# Reshaping an antibody Fv against CheW

The target is the purine-binding chemotaxis protein CheW from Caldicoprobacter, or possibly one domain of it.

Target sequence: MKLPKSSELKQYIVFEIDEEIYAVDVLFVESIERMAQITRVPHSPYEVLGVINLRGDVIPVMSARRVLGYEEIPLTDATRVAIVRHNEYRIGMIVDRVTEILNVPNDKVQWGVEALDGKRKGVISGLINLGDKPVMVMDIPRTLELLLN

Starting Fv, numbered sequentially along each chain: VH: DVQLQESGPSLVKPSQTLSLTCSVTGDSITSGYWSWIRKFPGNRLEYMGYVSKTGRTQYNPSLKSRISITRDTSKNQYYLDLNSVTTEDTATYYCANLPRGYWGQGTLVTVSA VL: DIVLTQSPATLSVTPGNSVSLSCRASQSILIALHWYQQKSHESPRLLIKAASERMSGIPSRFSGSGSGTDFTLSINSVETEDFGMYFCQQAYESPATFGGGTKLEIK

Folding the sequences together gives this model.
């Protein structure tokens, strides 16, 4: 029996922010890193904390908590930096923890949820239903466009 | 208006468990991060740990073998248990929501034979 | 653990004069530094968060500055109600830690 094209699997990296579940298309994720020393850069957007040195490359880093409108909490040993890229942009995204990789059929993602809430408006583009809680799909290209423009 | 209030015994014997309650009004304990902090004689403050929005805990490693922070969401209360106390645990204990800057009035607990 | 070193331990000042209180971190904490005031028999009161953000209701004579490892709380024209203990606290990484305090007292 032949599967429909809409059942093709897409990989997402799943992470937590403020104990809520978010997903990013793995194609936007270069690597998952432990926290590195951040050097502050004046006059950057509120969401951008500074830069890190990743194996000789200077990469800006943003707080996903700030992007999504959550209050900050102290970093822990579970904190990770997802290095995301799109076009010429390469930026670290600090998340509370990274939990798993999901393989999801494209037709199982509900797109067009931009009215979800005001703080997450413009950076969440879809939902994946996993039974207990929906997983919010973060739109990396749009997020980078809004922050780094 | 958010208020936090500590309650519990003011005197605890060595080797016993120190147990305190924080009663929270004006906000739900499921909406934030709720901490215990203590102030020793001599004005040294020590962060002890928190309970999160979903009931996860994070403890100061210096205390993690002795500390337990729990909550009862139906009463809007959270609790501190500190096991095997010594006289060095004598301090004023505060409950707090550190990110928001809310603190209880503090309660002095003396550990003495 | 990140150690915060406050200096001086005690600062005597005549009301009307200005003072600066220092907090130094053992490693960079960016701007994740808070300042508290604690008067006798009271709980700590959050004055400044994130190095420089004055909390609602805090008089404008209080200001914070610094980033990285060196932070300053400034009080312009100290008033009699300002005497008491001042603590810094880092919120950069777990566990949160506090400085040893500066006692501001009348000269």
């Amino acid at each position: 029996m032949k599967l429909p094209k809409s059942s093709e699997l897409k990989q997402y990296i799943v992470f937590e922010i403020d104990e809520e579940i978010y997903a990013v298309d793995v194609l936007f994720v270069e690597s998952i890193e432990r926290m590195a020393q951040i050097t502050r850069v004046p006059h950057s957007p509120y969401e951008v904390l500074g830069v890190i040195n990743l194996r000789g490359d200077v990469i800006p880093v943003m707080s996903a908590r700030r992007v999504l409108g959550y209050e900050e909490i102290p970093l822990t040993d579970a904190t990770r930096v997802a290095i995301v890229r799109h076009n010429e942009y390469r930026i670290g995204m600090i998340v509370d923890r990274v939990t798993e990789i999901l393989n999801v059929p494209n037709d199982k993602v509900q797109w067009g949820v931009e009215a979800l809430d005001g703080k997450r408006k413009g950076v969440i583009s879809g939902l994946i239903n996993l039974g207990d809680k929906p997983v919010m799909v973060m739109d990396i290209p749009r997020t980078l466009e809004l922050l780094l423009n | 208006d958010v208020q936090l209030q500590e309650s519990g015994p003011s005197l605890v014997k060595p080797s016993q468990t120190l147990s305190l309650t924080c009663s929270v009004t004006g906000d739900s304990i499921t909406s934030g991060y709720w901490s215990w902090i203590r102030k020793f004689p001599g004005n040294r403050l020590e962060y002890m740990g928190y309970v999160s929005k979903t009931g996860r805990t994070q403890y100061n490693p210096s205390l993690k073998s002795r500390i337990s922070i729990t909550r009862d969401t139906s009463k809007n209360q959270y609790y501190l248990d500190l096991n095997s106390v010594t006289t060095e645990d004598t301090a004023t204990y505060y409950c707090a929501n550190l990110p928001r800057g809310y603190w209880g009035q503090g309660t002095l607990v003396t550990v003495s034979a | 653990d990140i150690v915060l070193t406050q200096s001086p331990a005690t600062l005597s000042v005549t009301p009307g004069n200005s003072v600066s209180l220092s907090c130094r971190a053992s490693q960079s904490i960016l701007i994740a530094l808070h300042w508290y005031q604690q008067k006798s028999h009271e709980s700590p009161r959050l004055l400044i968060k994130a190095a420089s953000e004055r909390m609602s209701g805090i008089p404008s004579r209080f200001s914070g500055s610094g980033s990285g490892t060196d932070f300053t709380l400034s009080i312009n024209s100290v008033e009699t109600e300002d005497f008491g203990m001042y603590f810094c606290q880092q919120a950069y990484e777990s566990p949160a830690t506090f400085g040893g305090g500066t006692k501001l007292e009348i000269k």

All structures here are computer models, and the effects on binding are predicted from them rather than measured.

Variant 1. The sequence containing H:Y33M and H:R56S is predicted to bind the target far more loosely than the starting design, our first parent. (H: and L: mark the binder's heavy and light chains; target residues have no prefix.) In the parent, H:Y33 of CDR-H1 hydrogen-bonds to D18 and R65 and rests against I73, while H:R56 of CDR-H2 forms salt bridges with E16 and E19. Methionine lacks the ring and hydroxyl of tyrosine, and serine has neither the reach nor the charge of arginine. The variant cannot be placed reliably on the target, so its contacts are unknown and either swap could be responsible. The parent stays.

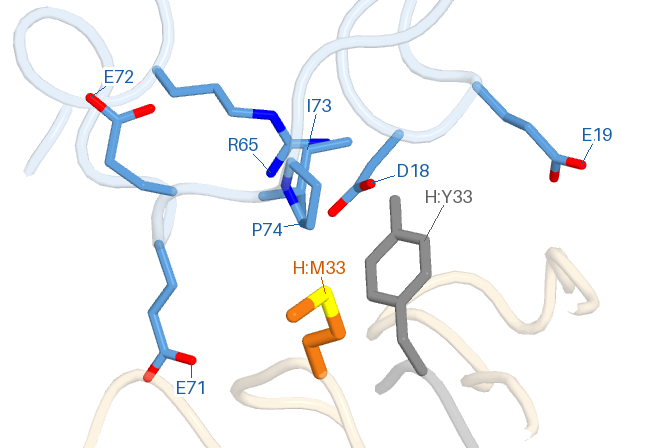
The H:Y33M swap, with the old side chain in gray, the new one in orange, and target residues D18, E19, R65, E71, E72, I73 and P74 in blue. Throughout, dashed lines are the polar contacts of just the one model drawn; the text counts only contacts that most of the models share.

Variant 2. The swaps are H:S52Y and L:E93I, and predicted affinity worsens sharply. The small H:S52 in CDR-H2 hydrogen-bonds to E19 in the parent, and L:E93 in CDR-L3 lies against L75. No dependable complex emerges for the variant. Isoleucine seems a reasonable neighbor for a leucine, whereas tyrosine may be too long to put its hydroxyl where serine does, but the two effects are not separated. Neither swap is kept.

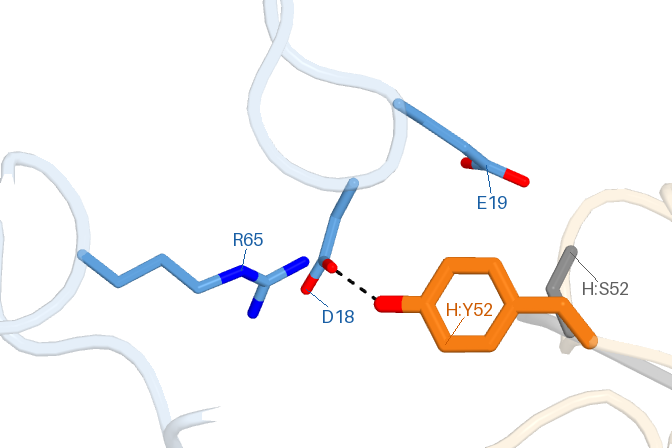
The H:S52Y swap with target residues D18, E19 and R65.

Variant 3. Placing H:S52K and L:A91W in the binder greatly weakens computed binding. Lysine might seem a good match for the acidic E19, but it replaces a short hydrogen-bonding side chain with a long, flexible one. Tryptophan adds considerable bulk in CDR-L3, where L:A91 only grazes I73 and P74. Crowding at either site is plausible, although the variant's position on the target is too uncertain to confirm it. We keep the parent.

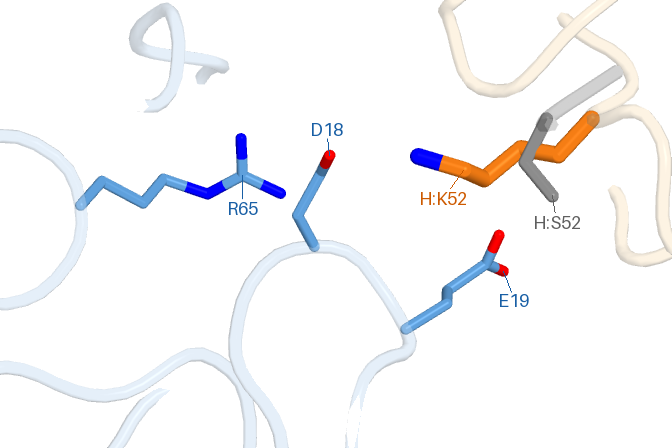
The H:S52K swap, laid onto the parent's pose, with target residues D18, E19 and R65.

Variant 4. The thing to know about H:R56S with H:P99Q is that the pair is predicted to weaken the interaction severely. Serine again removes the charge that pairs with E16 and E19. H:P99 in CDR-H3 makes only glancing contact with E71 and E72, though a proline can also matter by restraining its loop. The new contacts cannot be modelled with confidence. Two poor variants now share H:R56S, which casts suspicion on it without isolating it, and the parent stands.

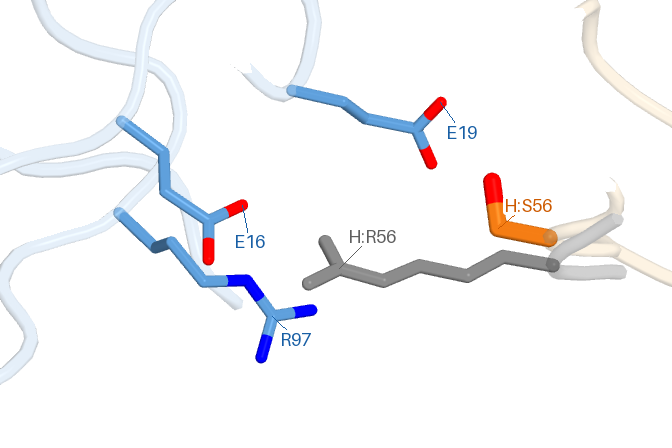
The H:R56S swap, overlaid on the parent's pose, with target residues E16, E19 and R97.

Variant 5. Together, L:I31T and L:A91D appear to improve predicted binding by a wide margin. In CDR-L1, L:T31 sits against R40 just as the isoleucine does, and L:D91, like the alanine, merely brushes I73 and P74. The contacts therefore do not explain the gain. A smaller, more polar neighbor may suit the charged R40, but neither swap can take the credit alone. This variant becomes the parent.

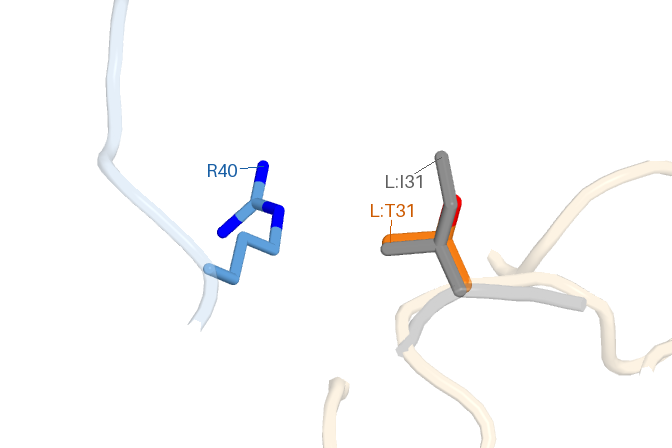
The L:I31T swap beside target residue R40.

Variant 6. Bearing H:R56H and L:Y92W, the binder is expected to bind much less strongly. Histidine is shorter than arginine and mostly neutral, so it is probably a poor partner for E16 and E19. In the parent, L:Y92 of CDR-L3 leans on L75, and their backbones share a hydrogen bond. Tryptophan could in principle keep that bond, but its larger ring might shift the loop. Without a trustworthy model of the complex we cannot check either idea. Both swaps are dropped.

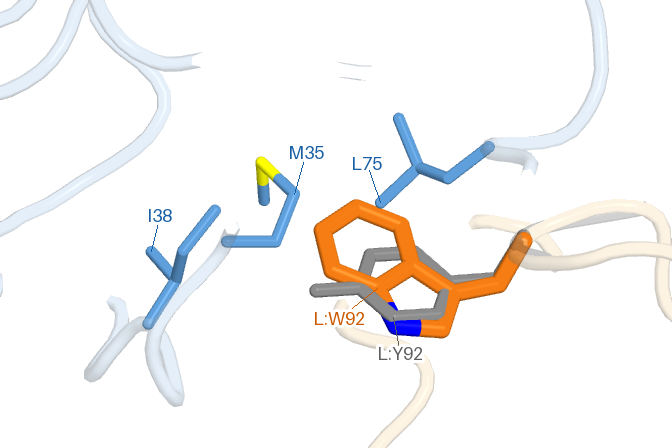
The L:Y92W swap, laid onto the parent's pose, with target residues M35, I38 and L75.

Variant 7. The sequence containing H:Y33K and L:Y92W is modelled as binding far more loosely. Lysine could pair with D18, but it gives up the ring that meets I73 and may bring a positive charge close to R65. Again the binder finds no well-defined position on the target. L:Y92W has now appeared twice, each time alongside the loss of a well-connected heavy-chain residue, so its own effect remains unknown. The parent is unchanged.

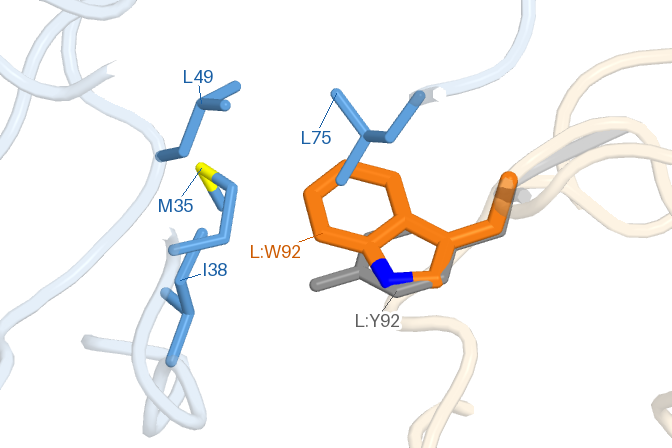
The L:Y92W swap, superimposed on the parent's pose, with target residues M35, I38, L49 and L75.

Variant 8. With H:T54G and L:L30F, computed affinity falls steeply. In the parent, H:T54 of CDR-H2 presses against E19 and hydrogen-bonds to it through both backbone and side chain; glycine retains only the backbone bond. In CDR-L1, L:F30 keeps the leucine's contact with I38 and also reaches R40 and L49. Meanwhile H:K53 gains a hydrogen bond to the D18 backbone and a salt bridge with E20. New contacts evidently do not guarantee a better design: a looser hold on E19, a more flexible loop or an awkward fit of the phenylalanine may outweigh them. Neither swap goes forward.

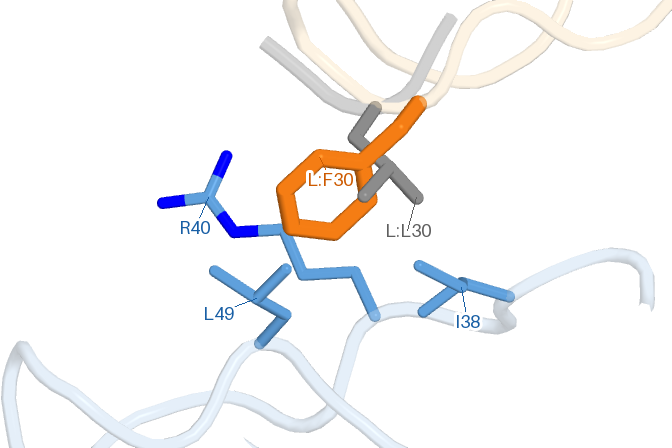
The L:L30F swap with target residues I38, R40 and L49.

Variant 9. Introducing L:A32Y and L:S94A strengthens predicted binding. L:A32 in CDR-L1 has no consistent contact with the target, whereas tyrosine reaches far enough to hydrogen-bond to R66 and E72 and to lie against E72. In CDR-L3, L:A94 preserves the backbone hydrogen bond with L75, which needs no serine hydroxyl. The new tyrosine contacts are a plausible source of the gain, although the swaps are not tested apart. Both enter the new parent.

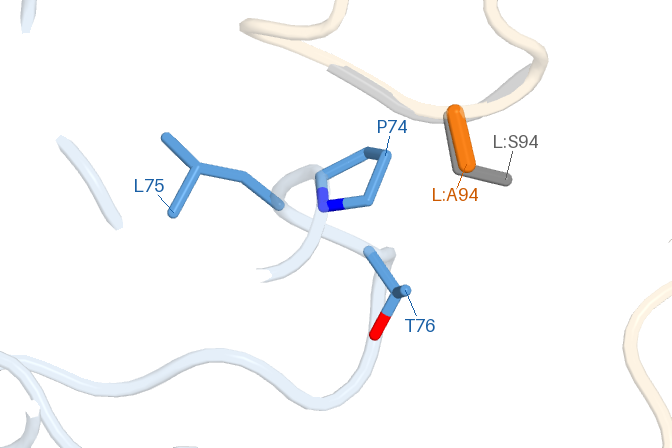
The L:S94A swap with target residues P74, L75 and T76.

Variant 10. What matters about H:R56D with H:R100Y is that the modelled interaction becomes much weaker. H:R56 lies near the like-charged R97, which might argue for aspartate, but its salt-bridge partners E16 and E19 would be expected to repel an acid. Tyrosine, for its part, cannot reproduce the salt bridge from H:R100 in CDR-H3 to E71. No reliable arrangement is found for this variant, so lost charge complementarity is an inference from the parent, which we retain.

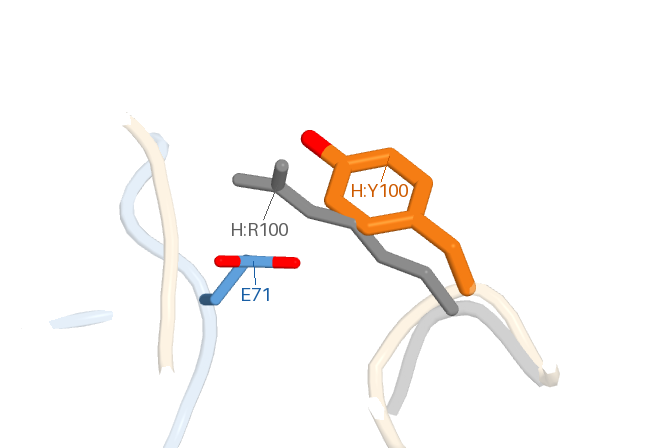
The H:R100Y swap, laid onto the parent's pose, with target residue E71.

Variant 11. The pair L:Y32F and L:A96V appears to leave predicted binding about the same. Phenylalanine stays against E72 but, lacking a hydroxyl, loses the hydrogen bonds to R66 and E72. L:V96 in CDR-L3 just reaches P74, where alanine makes no lasting contact, and L:L30 picks up contact with R40. Either the ring supplies much of the value of L:Y32, or these small additions offset the lost bonds. With no clear gain, the parent stays.

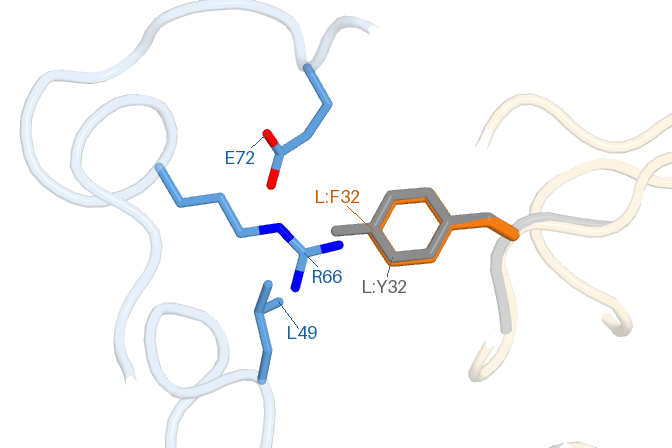
The L:Y32F swap with target residues L49, R66 and E72.

Variant 12. Carrying L:Y32H and L:E93Y, the binder is predicted to bind far less strongly. Histidine still hydrogen-bonds to E72, but loses both the close packing with it and the bond to R66. L:Y93 settles against L75, whereas the glutamate in this parent only skims P74 and L75. Since phenylalanine at L:32 is tolerated in variant 11 without any bond to R66, the smaller, more polar ring and its lost packing are reasonable suspects. Neither swap is adopted here.

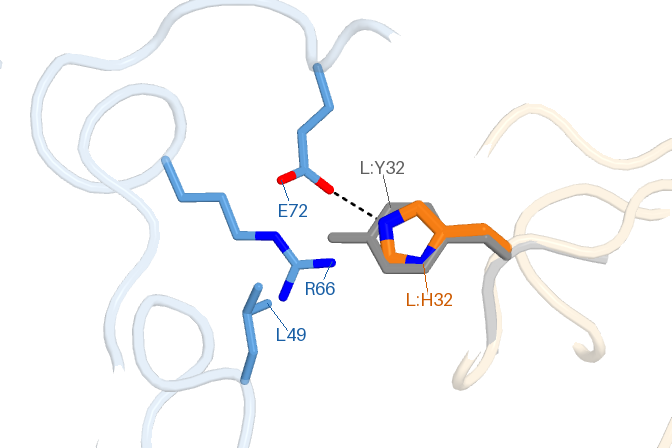
The L:Y32H swap with target residues L49, R66 and E72.

Variant 13. The sequence containing L:D91S and L:E93Y is computed to bind more tightly. L:S91 remains at the fringe of I73 and P74, as the aspartate does. L:Y93 now lies along L75 and T76 and hydrogen-bonds to the backbones of T76 and D77 and to the D77 side chain. H:R100 also gains close contact with E71. Tyrosine seems well suited to this partly hydrophobic, partly polar loop, and shedding two negative charges may help near an acidic stretch. L:E93Y makes none of these hydrogen bonds in variant 12, so its benefit may depend on the residues at L:32 and L:91. Both swaps pass into the parent.

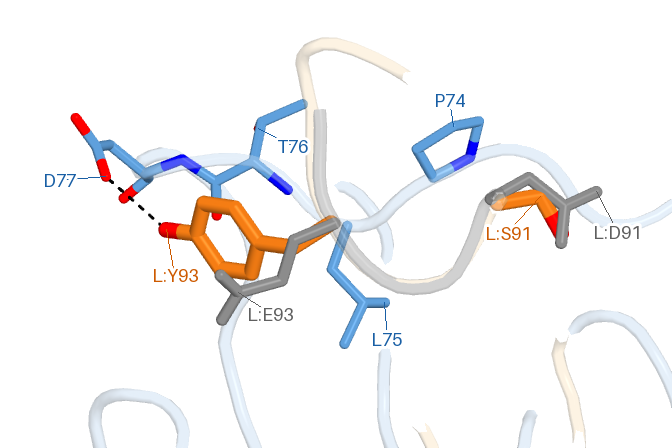
The L:E93Y and L:D91S swaps with target residues P74, L75, T76 and D77.

Variant 14. The swaps are H:Y33F and L:Y32F, and predicted affinity worsens greatly. Each removes only a hydroxyl. The rings still meet I73 and E72 respectively, but H:33 loses its hydrogen bonds to D18 and R65, and L:32 loses those to R66 and E72. Elsewhere, H:R100 no longer packs closely with E71, and L:Y93 loses its bond to the T76 backbone. Variant 11 tolerates L:Y32F, which points toward the H:Y33 hydroxyl as the more important one, though that variant has a different parent and companion swap. The parent is retained.

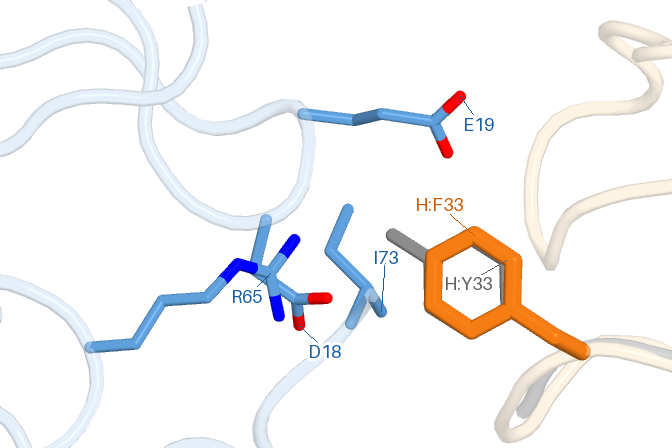
The H:Y33F swap with target residues D18, E19, R65 and I73.

The best design overall is variant 13, which differs from the start by L:I31T, L:A32Y, L:A91S, L:E93Y and L:S94A. Its interface is modelled with confidence, and its predicted binding is far better than that of the starting Fv.

Final sequence: VH: DVQLQESGPSLVKPSQTLSLTCSVTGDSITSGYWSWIRKFPGNRLEYMGYVSKTGRTQYNPSLKSRISITRDTSKNQYYLDLNSVTTEDTATYYCANLPRGYWGQGTLVTVSA VL: DIVLTQSPATLSVTPGNSVSLSCRASQSILTYLHWYQQKSHESPRLLIKAASERMSGIPSRFSGSGSGTDFTLSINSVETEDFGMYFCQQSYYAPATFGGGTKLEIK

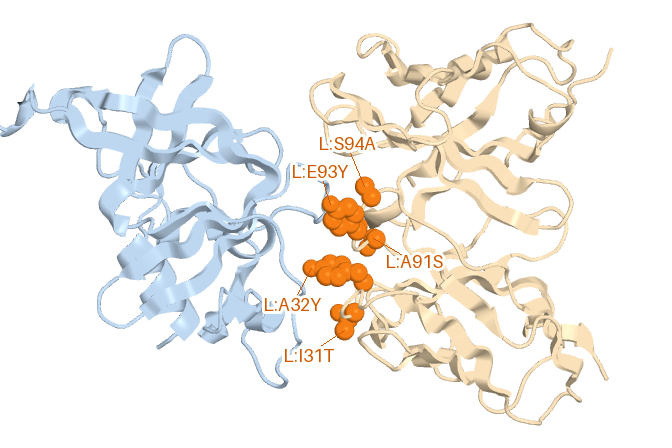
The whole final complex, with the target in pale blue, the binder in pale orange, and side chains that differ from the start as orange spheres.

What does CheW want from a binder? On the heavy chain, the predictions favor keeping the original polar network. That means tyrosine at H:33 to span D18, R65 and I73, small hydroxyl side chains at H:52 and H:54 for E19, and positive charges at H:53 for D18, H:56 for E16 and E19, and H:100 for E71. Every variant that alters this chain fares far worse, although swaps always come in pairs and H:K53 itself is never changed.

On the light chain, the predictions favor a six-membered aromatic ring at L:32 against E72, with tyrosine also reaching R66, and tyrosine at L:93 along L75 to D77, in company with serine at L:91. L:Y92 and L:A94 hold L75 through their backbones, while L:L30 meets I38, and the small polar L:T31 and framework L:S67 meet R40. They argue against long or bulky residues at H:52, glycine at H:54, histidine at L:32, and giving up the H:Y33 hydroxyl or the arginines that face the target's glutamates.